The target is a mobile element protein from Streptomyces.

Target sequence: MSALPPLATVEQLEDWLQVPPGSAPAETCGLALRVASSLVRLAAGTTFTRRTDTVALRIVDGQVRLPRPVVSVASVTVAGQTLPASGWWREGDELWVTSPPRDVRRRAVVTLTHGYLTVPDDVLGLTLDVASRGCVNPLSLRQESTGQRSVTFATETLAMSLAEVEKDKLARYRDQTPIARWGR

Starting minibinder sequence: SLARFAGVTTLDAILDFFDREFLRVLFSPDYDGLERKRYFARLFADFFEYLRLEGASESNVTLARVLERHIDRVLQGYYEEEQRAKRAQ

Folding the sequences together gives this model.
Amino acid sequence: MSALPPLATVEQLEDWLQVPPGSAPAETCGLALRVASSLVRLAAGTTFTRRTDTVALRIVDGQVRLPRPVVSVASVTVAGQTLPASGWWREGDELWVTSPPRDVRRRAVVTLTHGYLTVPDDVLGLTLDVASRGCVNPLSLRQESTGQRSVTFATETLAMSLAEVEKDKLARYRDQTPIARWGR
Amino acid sequence: SLARFAGVTTLDAILDFFDREFLRVLFSPDYDGLERKRYFARLFADFFEYLRLEGASESNVTLARVLERHIDRVLQGYYEEEQRAKRAQ
């Protein structure tokens, strides 16, 4: 399973920083973008990336909650048996198994397409803003071929923490209602 | 068991592992706000032990600490929102 892509590119970060194309150290700034993307995703509770995944999910009273937003469901497998189309149905981000197993420990293995086709502009800007705090001066990197780069990255990574106001900007993407209903 | 961390030995693998695990737990019906916090506290304790046994780089340990702090703060926010919702009832 491949890793999630960064929410922004090094080229977009160069534009954000107003530096010439190709002048940013691609490896270091690429890593800063991956870290920023992770921090943003964790705070928002979503990947912001369109993907097809196979996931094992709990069945609760015949219901299976899916990673959002849901585009389509390709298959549902319970107890090693792929269900026919009549064996399940979906309403939005929730899936229902028409004859749920008696053993409540059984999981539904669901293959689905979900996520955002395009990263929202506010999320993109925030990701670039956070990543800029971790990016290292390109000229410094050509002089440091040893452990100094690792030390510089560690320091810049600590600076990439999200502020509370930045987390608040992501609140509209969090889904609190389904979590509360399931946590009874 | 630390076997669940097998192959989680690069910066990209660490990011991917915790992104996926966090989202899985966040949307799982198996956890409420306190249980999510407890789960991740234990998960990071186990992961730091794994990193110690693997002789992980300073960069890997630093990233794990950034993620630990960030996830703890995010989950605290969810917990506080849940508590406020209960009192408004």

All structures here are computed, and the effects on binding are estimates drawn from them that no experiment has tested.

What happens when the binder takes the substitution H70I in helix 3? Predicted affinity decreases sharply. The histidine lies against target L39, L42 and L162 and hydrogen-bonds to the backbone of L39. Isoleucine's side chain cannot make that bond, which may be why the variant has no reliable placement on the target. The starting design remains the parent sequence, the best so far and the basis for the next step.

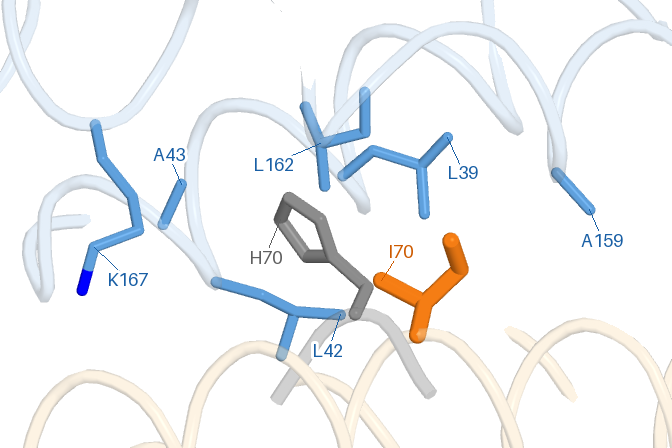
H70I near target L39, L42 and L162, with the old side chain in gray, the new one in orange and target residues in blue. Only one of the repeated predictions is pictured each time, with dashes for its possible hydrogen bonds; the discussion ignores those that don't recur across predictions.

How does the binder respond to L63N/L67D, also in helix 3? The pair is expected to hurt badly and is dropped. Binder L63 only grazes target V35 and T157, as L67 does S38, L39 and L42, yet the variant's binding position becomes uncertain. Polar groups may disrupt hydrophobic packing here, though neither substitution can be blamed alone.

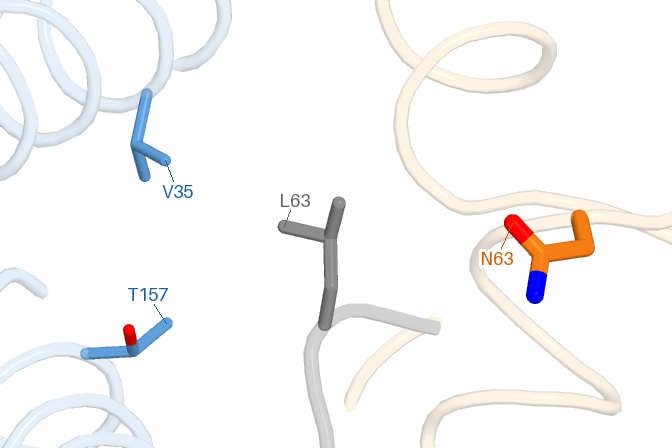
L63N, overlaid on the parent's pose, with target V35 and T157.

Can serine stand in for aspartate in helix 1, as D19S? Modeled binding weakens greatly, so D19 stays. The aspartate rests against target S38 and hydrogen-bonds to it, whereas serine merely brushes S38 and L42. The shorter side chain probably cannot reach far enough to keep the bond.

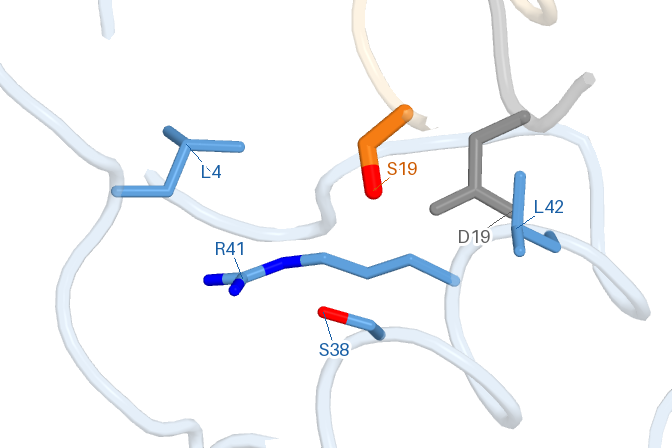
D19S with target S38, R41 and L42.

What about F27V/D30R, at the end of helix 1 and in the following loop? Predicted affinity is about the same, and the parent sequence stands. Valine lightly touches target L57 and R65, where phenylalanine has no consistent partner. Binder position 30 trades a salt bridge with target R107 for contact with the like-charged R58. The effects may be small or may cancel.

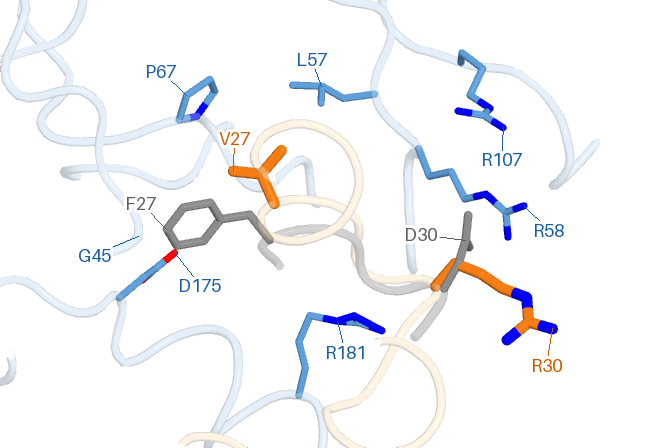
F27V/D30R with target L57, R58 and R107.

What does L67S do by itself in helix 3? It is expected to hurt and is set aside. Serine loses the leucine's light contacts with target S38, L39 and L42, the binder shifts, and its H70 parts from target L162. This suggests that the leucine's nonpolar bulk helps seat the helix.

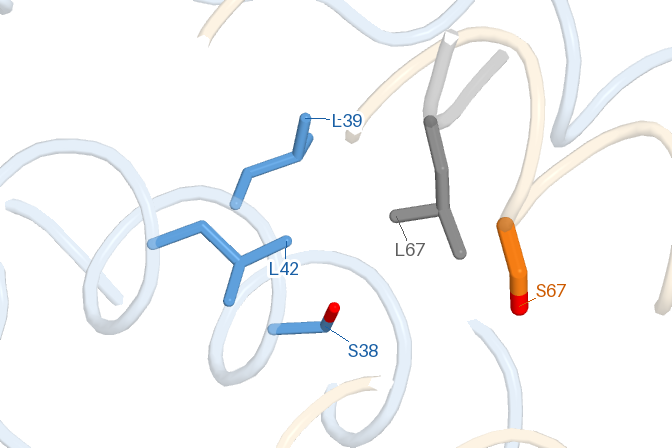
L67S with target S38, L39 and L42.

How does T62M/V74K fare along the same helix? Predicted affinity falls steeply, and neither substitution is kept. In the parent, binder T62 meets target A154 and L158, and binder V74 meets target A43. The variant cannot be placed with confidence. Longer side chains, one of them charged, may fit these nonpolar spots poorly, but their effects cannot be separated.

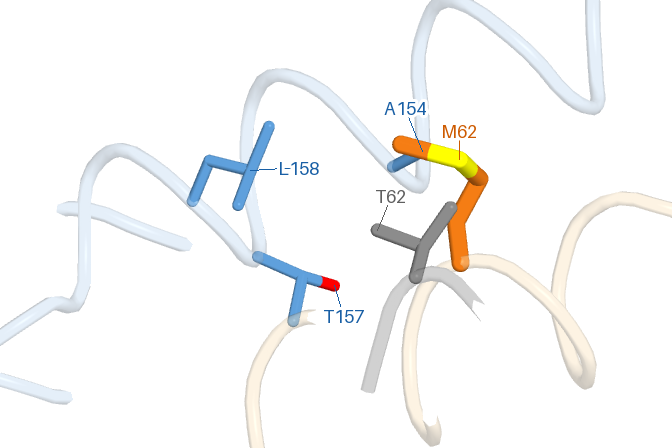
T62M with target A154, T157 and L158.

What if helix 3 gains an aromatic ring through L63F? Computed binding is much weaker, so the leucine remains. Phenylalanine presses against target V35, F153 and T157, whereas leucine only skims V35 and T157. The added contact does not explain the loss, although the ring could strain the binder's own packing.

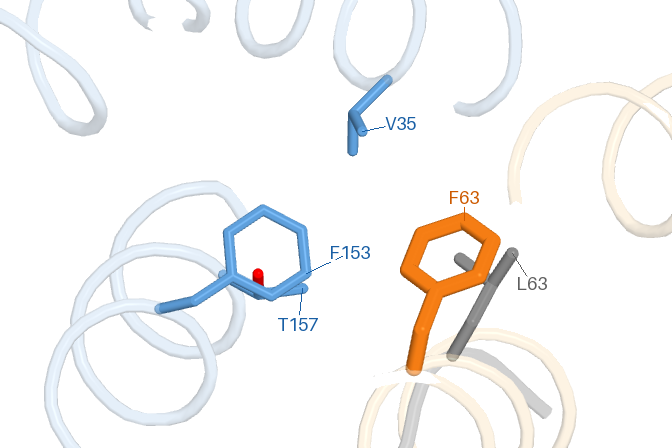
L63F with target V35, F153 and T157.

Does R36L in helix 2 make a difference? It is expected to be roughly neutral and is not adopted. Arginine's faint contact with target I179 gives way to leucine lying against W182. Elsewhere, binder P29 reaches target P178, while binder R20 loses its hydrogen bond to the target's S2 backbone, perhaps offsetting the gains.

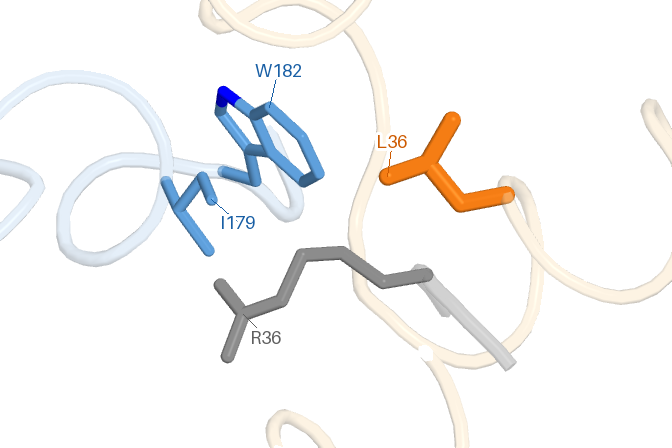
R36L with target I179 and W182.

What comes of T62V in helix 3? Predicted affinity increases, and this variant becomes the parent sequence. Valine keeps threonine's contacts with target A154 and L158 and adds T157. It has nearly the same branched shape, with a methyl in place of the hydroxyl, which plausibly suits this largely nonpolar patch without needing more room.

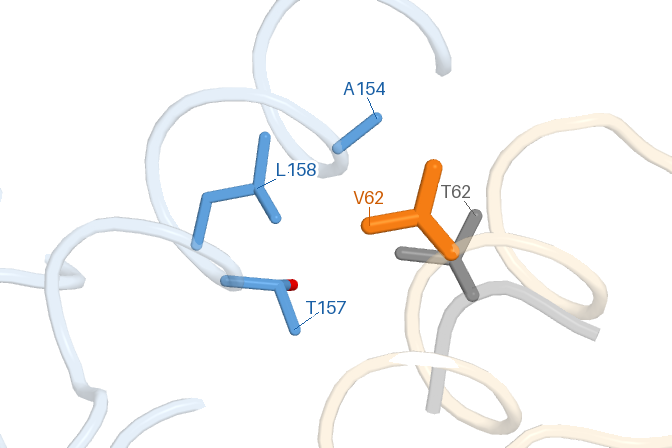
T62V with target A154, T157 and L158.

How does valine do in helix 1, as F22V? This step is expected to hurt severely, and F22 is retained. Both side chains touch target L42, but binder D12, D16 and V62 lose packing against target R34, A3 and T157, respectively, while binder L23 gains target T47. The large ring may support the alignment of the wider interface.

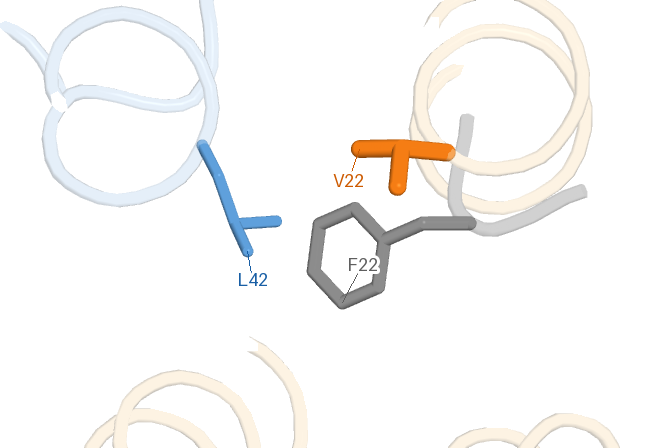
F22V with target L42.

What is the effect of A3E, in the loop near the binder's N-terminus? Predicted affinity hardly moves, and the parent is unchanged. Neither alanine nor glutamate holds a lasting contact with the target. Binder L63 settles against target T157, with no evident benefit.

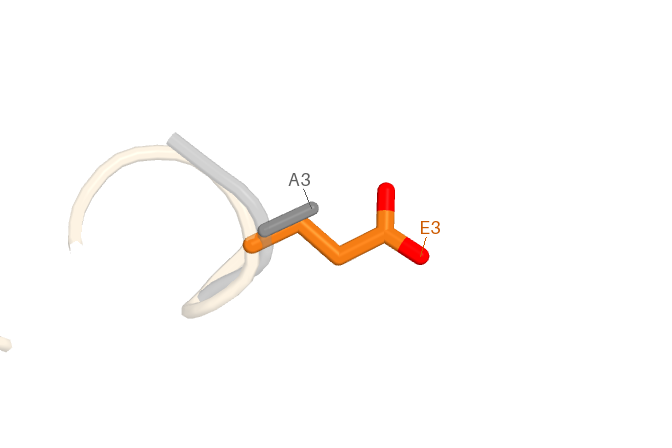
A3E, with no target residue near enough to draw.

And what of glutamate in helix 1, as L26E? Modeled affinity decreases, so the leucine stays. It covers target G45 and I179, whereas glutamate finds no stable partner. The binder shifts, and its F27, V62 and L63 lose contact with target P178, T157 and V35, respectively. A charge seems poorly suited to this nonpolar contact.

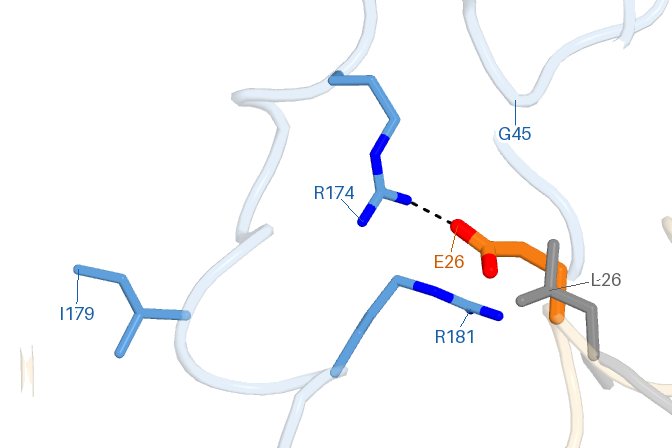
L26E with target G45 and I179.

What follows from L23F, one turn earlier in that helix? It is expected to help and joins T62V in the parent sequence. Leucine contacts target G45, while phenylalanine spreads across R41, L42, G45, T46 and T47. That broader coverage appears to outweigh the packing that binder D19, P29 and Y78 lose with target S38, R58 and I179.

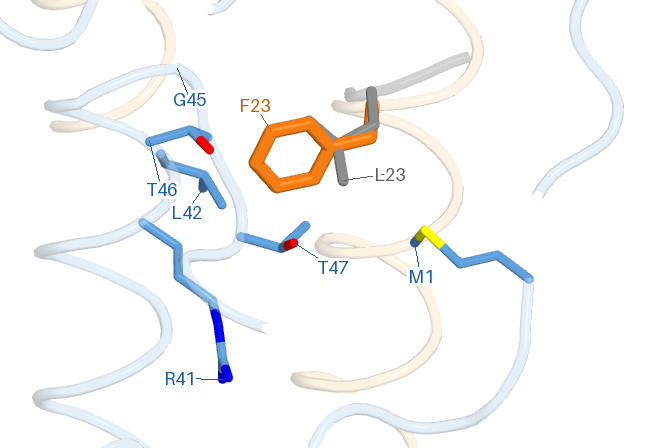
L23F with target R41, L42, G45, T46 and T47.

How does helix 1 take R20E/F22N? Predicted affinity drops heavily, and the pair is discarded. Binder R20 lies along target M1 and S2 and hydrogen-bonds to the M1 backbone, while binder F22 meets target L42. With the charge reversed and the ring removed, no dependable binding arrangement emerges. The F22V result suggests that losing the ring could suffice, leaving R20E's share unknown.

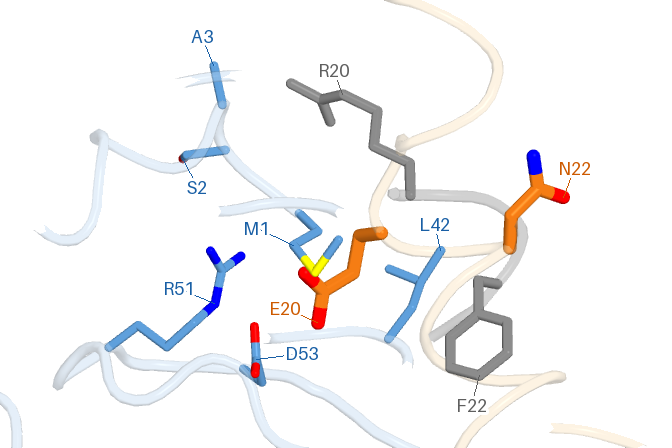
R20E/F22N, overlaid on the parent's pose, with target M1, S2 and L42.

What does L15F bring to the same helix? It is expected to hurt and is not carried forward. The ring keeps leucine's contacts with target R34 and V35 and adds S38. However, binder L11 and D12 lose packing with target F153 and R34, and binder S59 loses a hydrogen bond to the target's S150 backbone. The extra bulk may nudge other residues out of position.

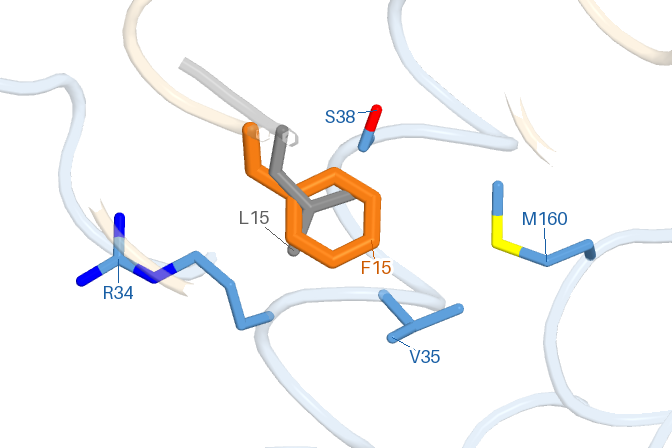
L15F with target R34, V35 and S38.

What happens with D12M/E58R, in helices 1 and 3? Computed affinity stays about level, so the parent sequence holds. Methionine gives up aspartate's salt bridge with target R34 but still lies against it and also reaches L31. Arginine loses glutamate's slight contacts with target V151 and A154, and binder L26 leaves target T177. Nonpolar contact may compensate for the missing charge pair.

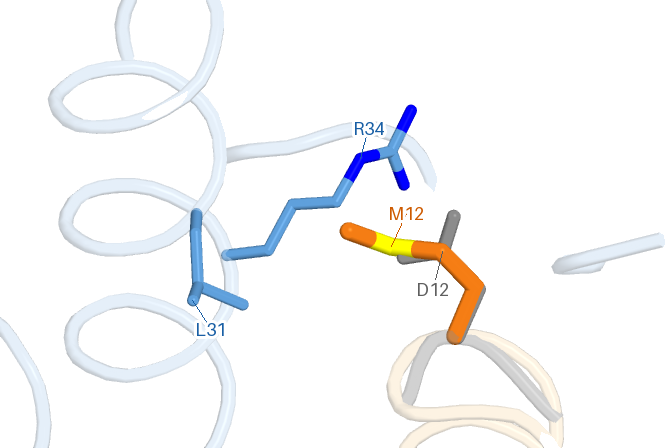
D12M with target L31 and R34, the parent overlaid on the variant's pose.

How does F27R/Q89W, in helix 1 and at the C-terminus, turn out? Predicted affinity increases, and both substitutions enter the parent sequence. Before this step, F27 contacts target V55, P67, T177 and P178, of which arginine keeps only P67. Tryptophan grazes target W182, where glutamine has no steady partner. Binder P29 gains target L57 and R58, and binder H70 gains target A43, though binder S59 loses its bond to the target's S150 backbone. The benefit may be indirect and cannot be assigned to either substitution alone.

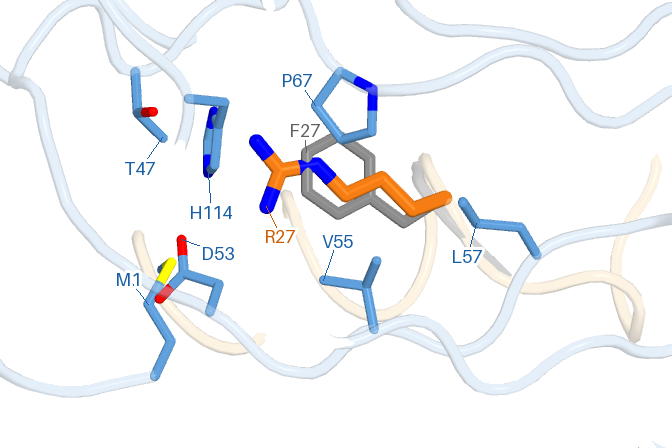
F27R with target V55, L57 and P67.

Can tyrosine take the histidine's place in helix 3, as H70Y? Little change in binding is expected, and H70 stays. Tyrosine preserves the hydrogen bond to the target's L39 backbone and the contacts with L39 and L42, exchanging A43 and L162 for K167. Other contacts come and go: binder Y78 bonds to the backbone of target L42, for example, while binder V74 loses touch with that residue. Set beside H70I, this suggests that the position needs a ring able to donate a hydrogen bond.

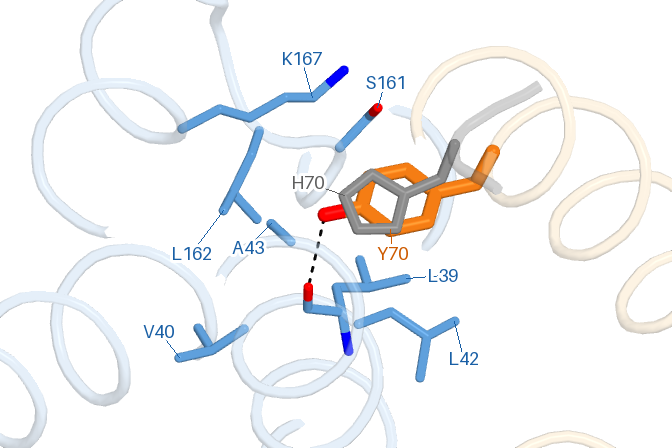
H70Y with target L39, L42, A43, L162 and K167.

The best design overall carries L23F/F27R/T62V/Q89W and is predicted to bind far better than the starting one.

Its sequence is: SLARFAGVTTLDAILDFFDREFFRVLRSPDYDGLERKRYFARLFADFFEYLRLEGASESNVVLARVLERHIDRVLQGYYEEEQRAKRAW

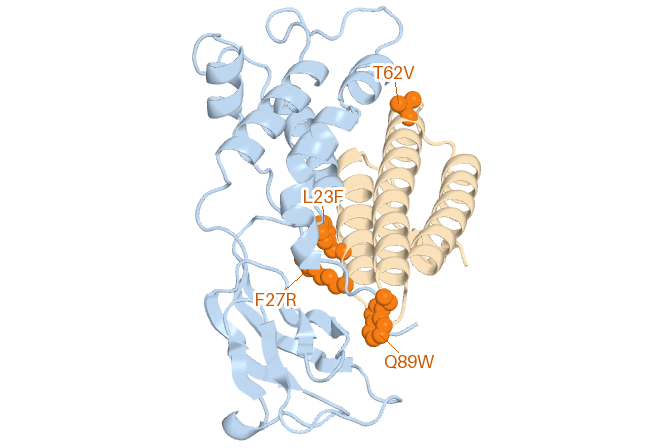
The final complex, with the target in pale blue, the binder in pale orange and the side chains of L23F/F27R/T62V/Q89W as orange spheres.

For this target, the predictions favor an interface carried by binder helices 1 and 3. In helix 1, they favor phenylalanine at 22 against target L42 and at 23 across target R41 and G45 to T47, leucines at 15 and 26, and aspartate at 19 to hydrogen-bond with target S38. In helix 3, they favor a compact valine at 62 against target A154, T157 and L158, leucines at 63 and 67, and histidine or tyrosine at 70 to bond with the target's L39 backbone. Binder R27 and W89 are favored as a pair, while the salt bridges from binder D12 and D30 appear replaceable in the combinations tried.

The predictions disfavor polar or charged side chains at binder positions 26 and 67, smaller ones at 19 and 22, and the loss of the hydrogen-bonding ring at 70. Added bulk depends on its place: phenylalanine is expected to help at 23 but to hurt at 15 and 63, even though it touches more of the target there too.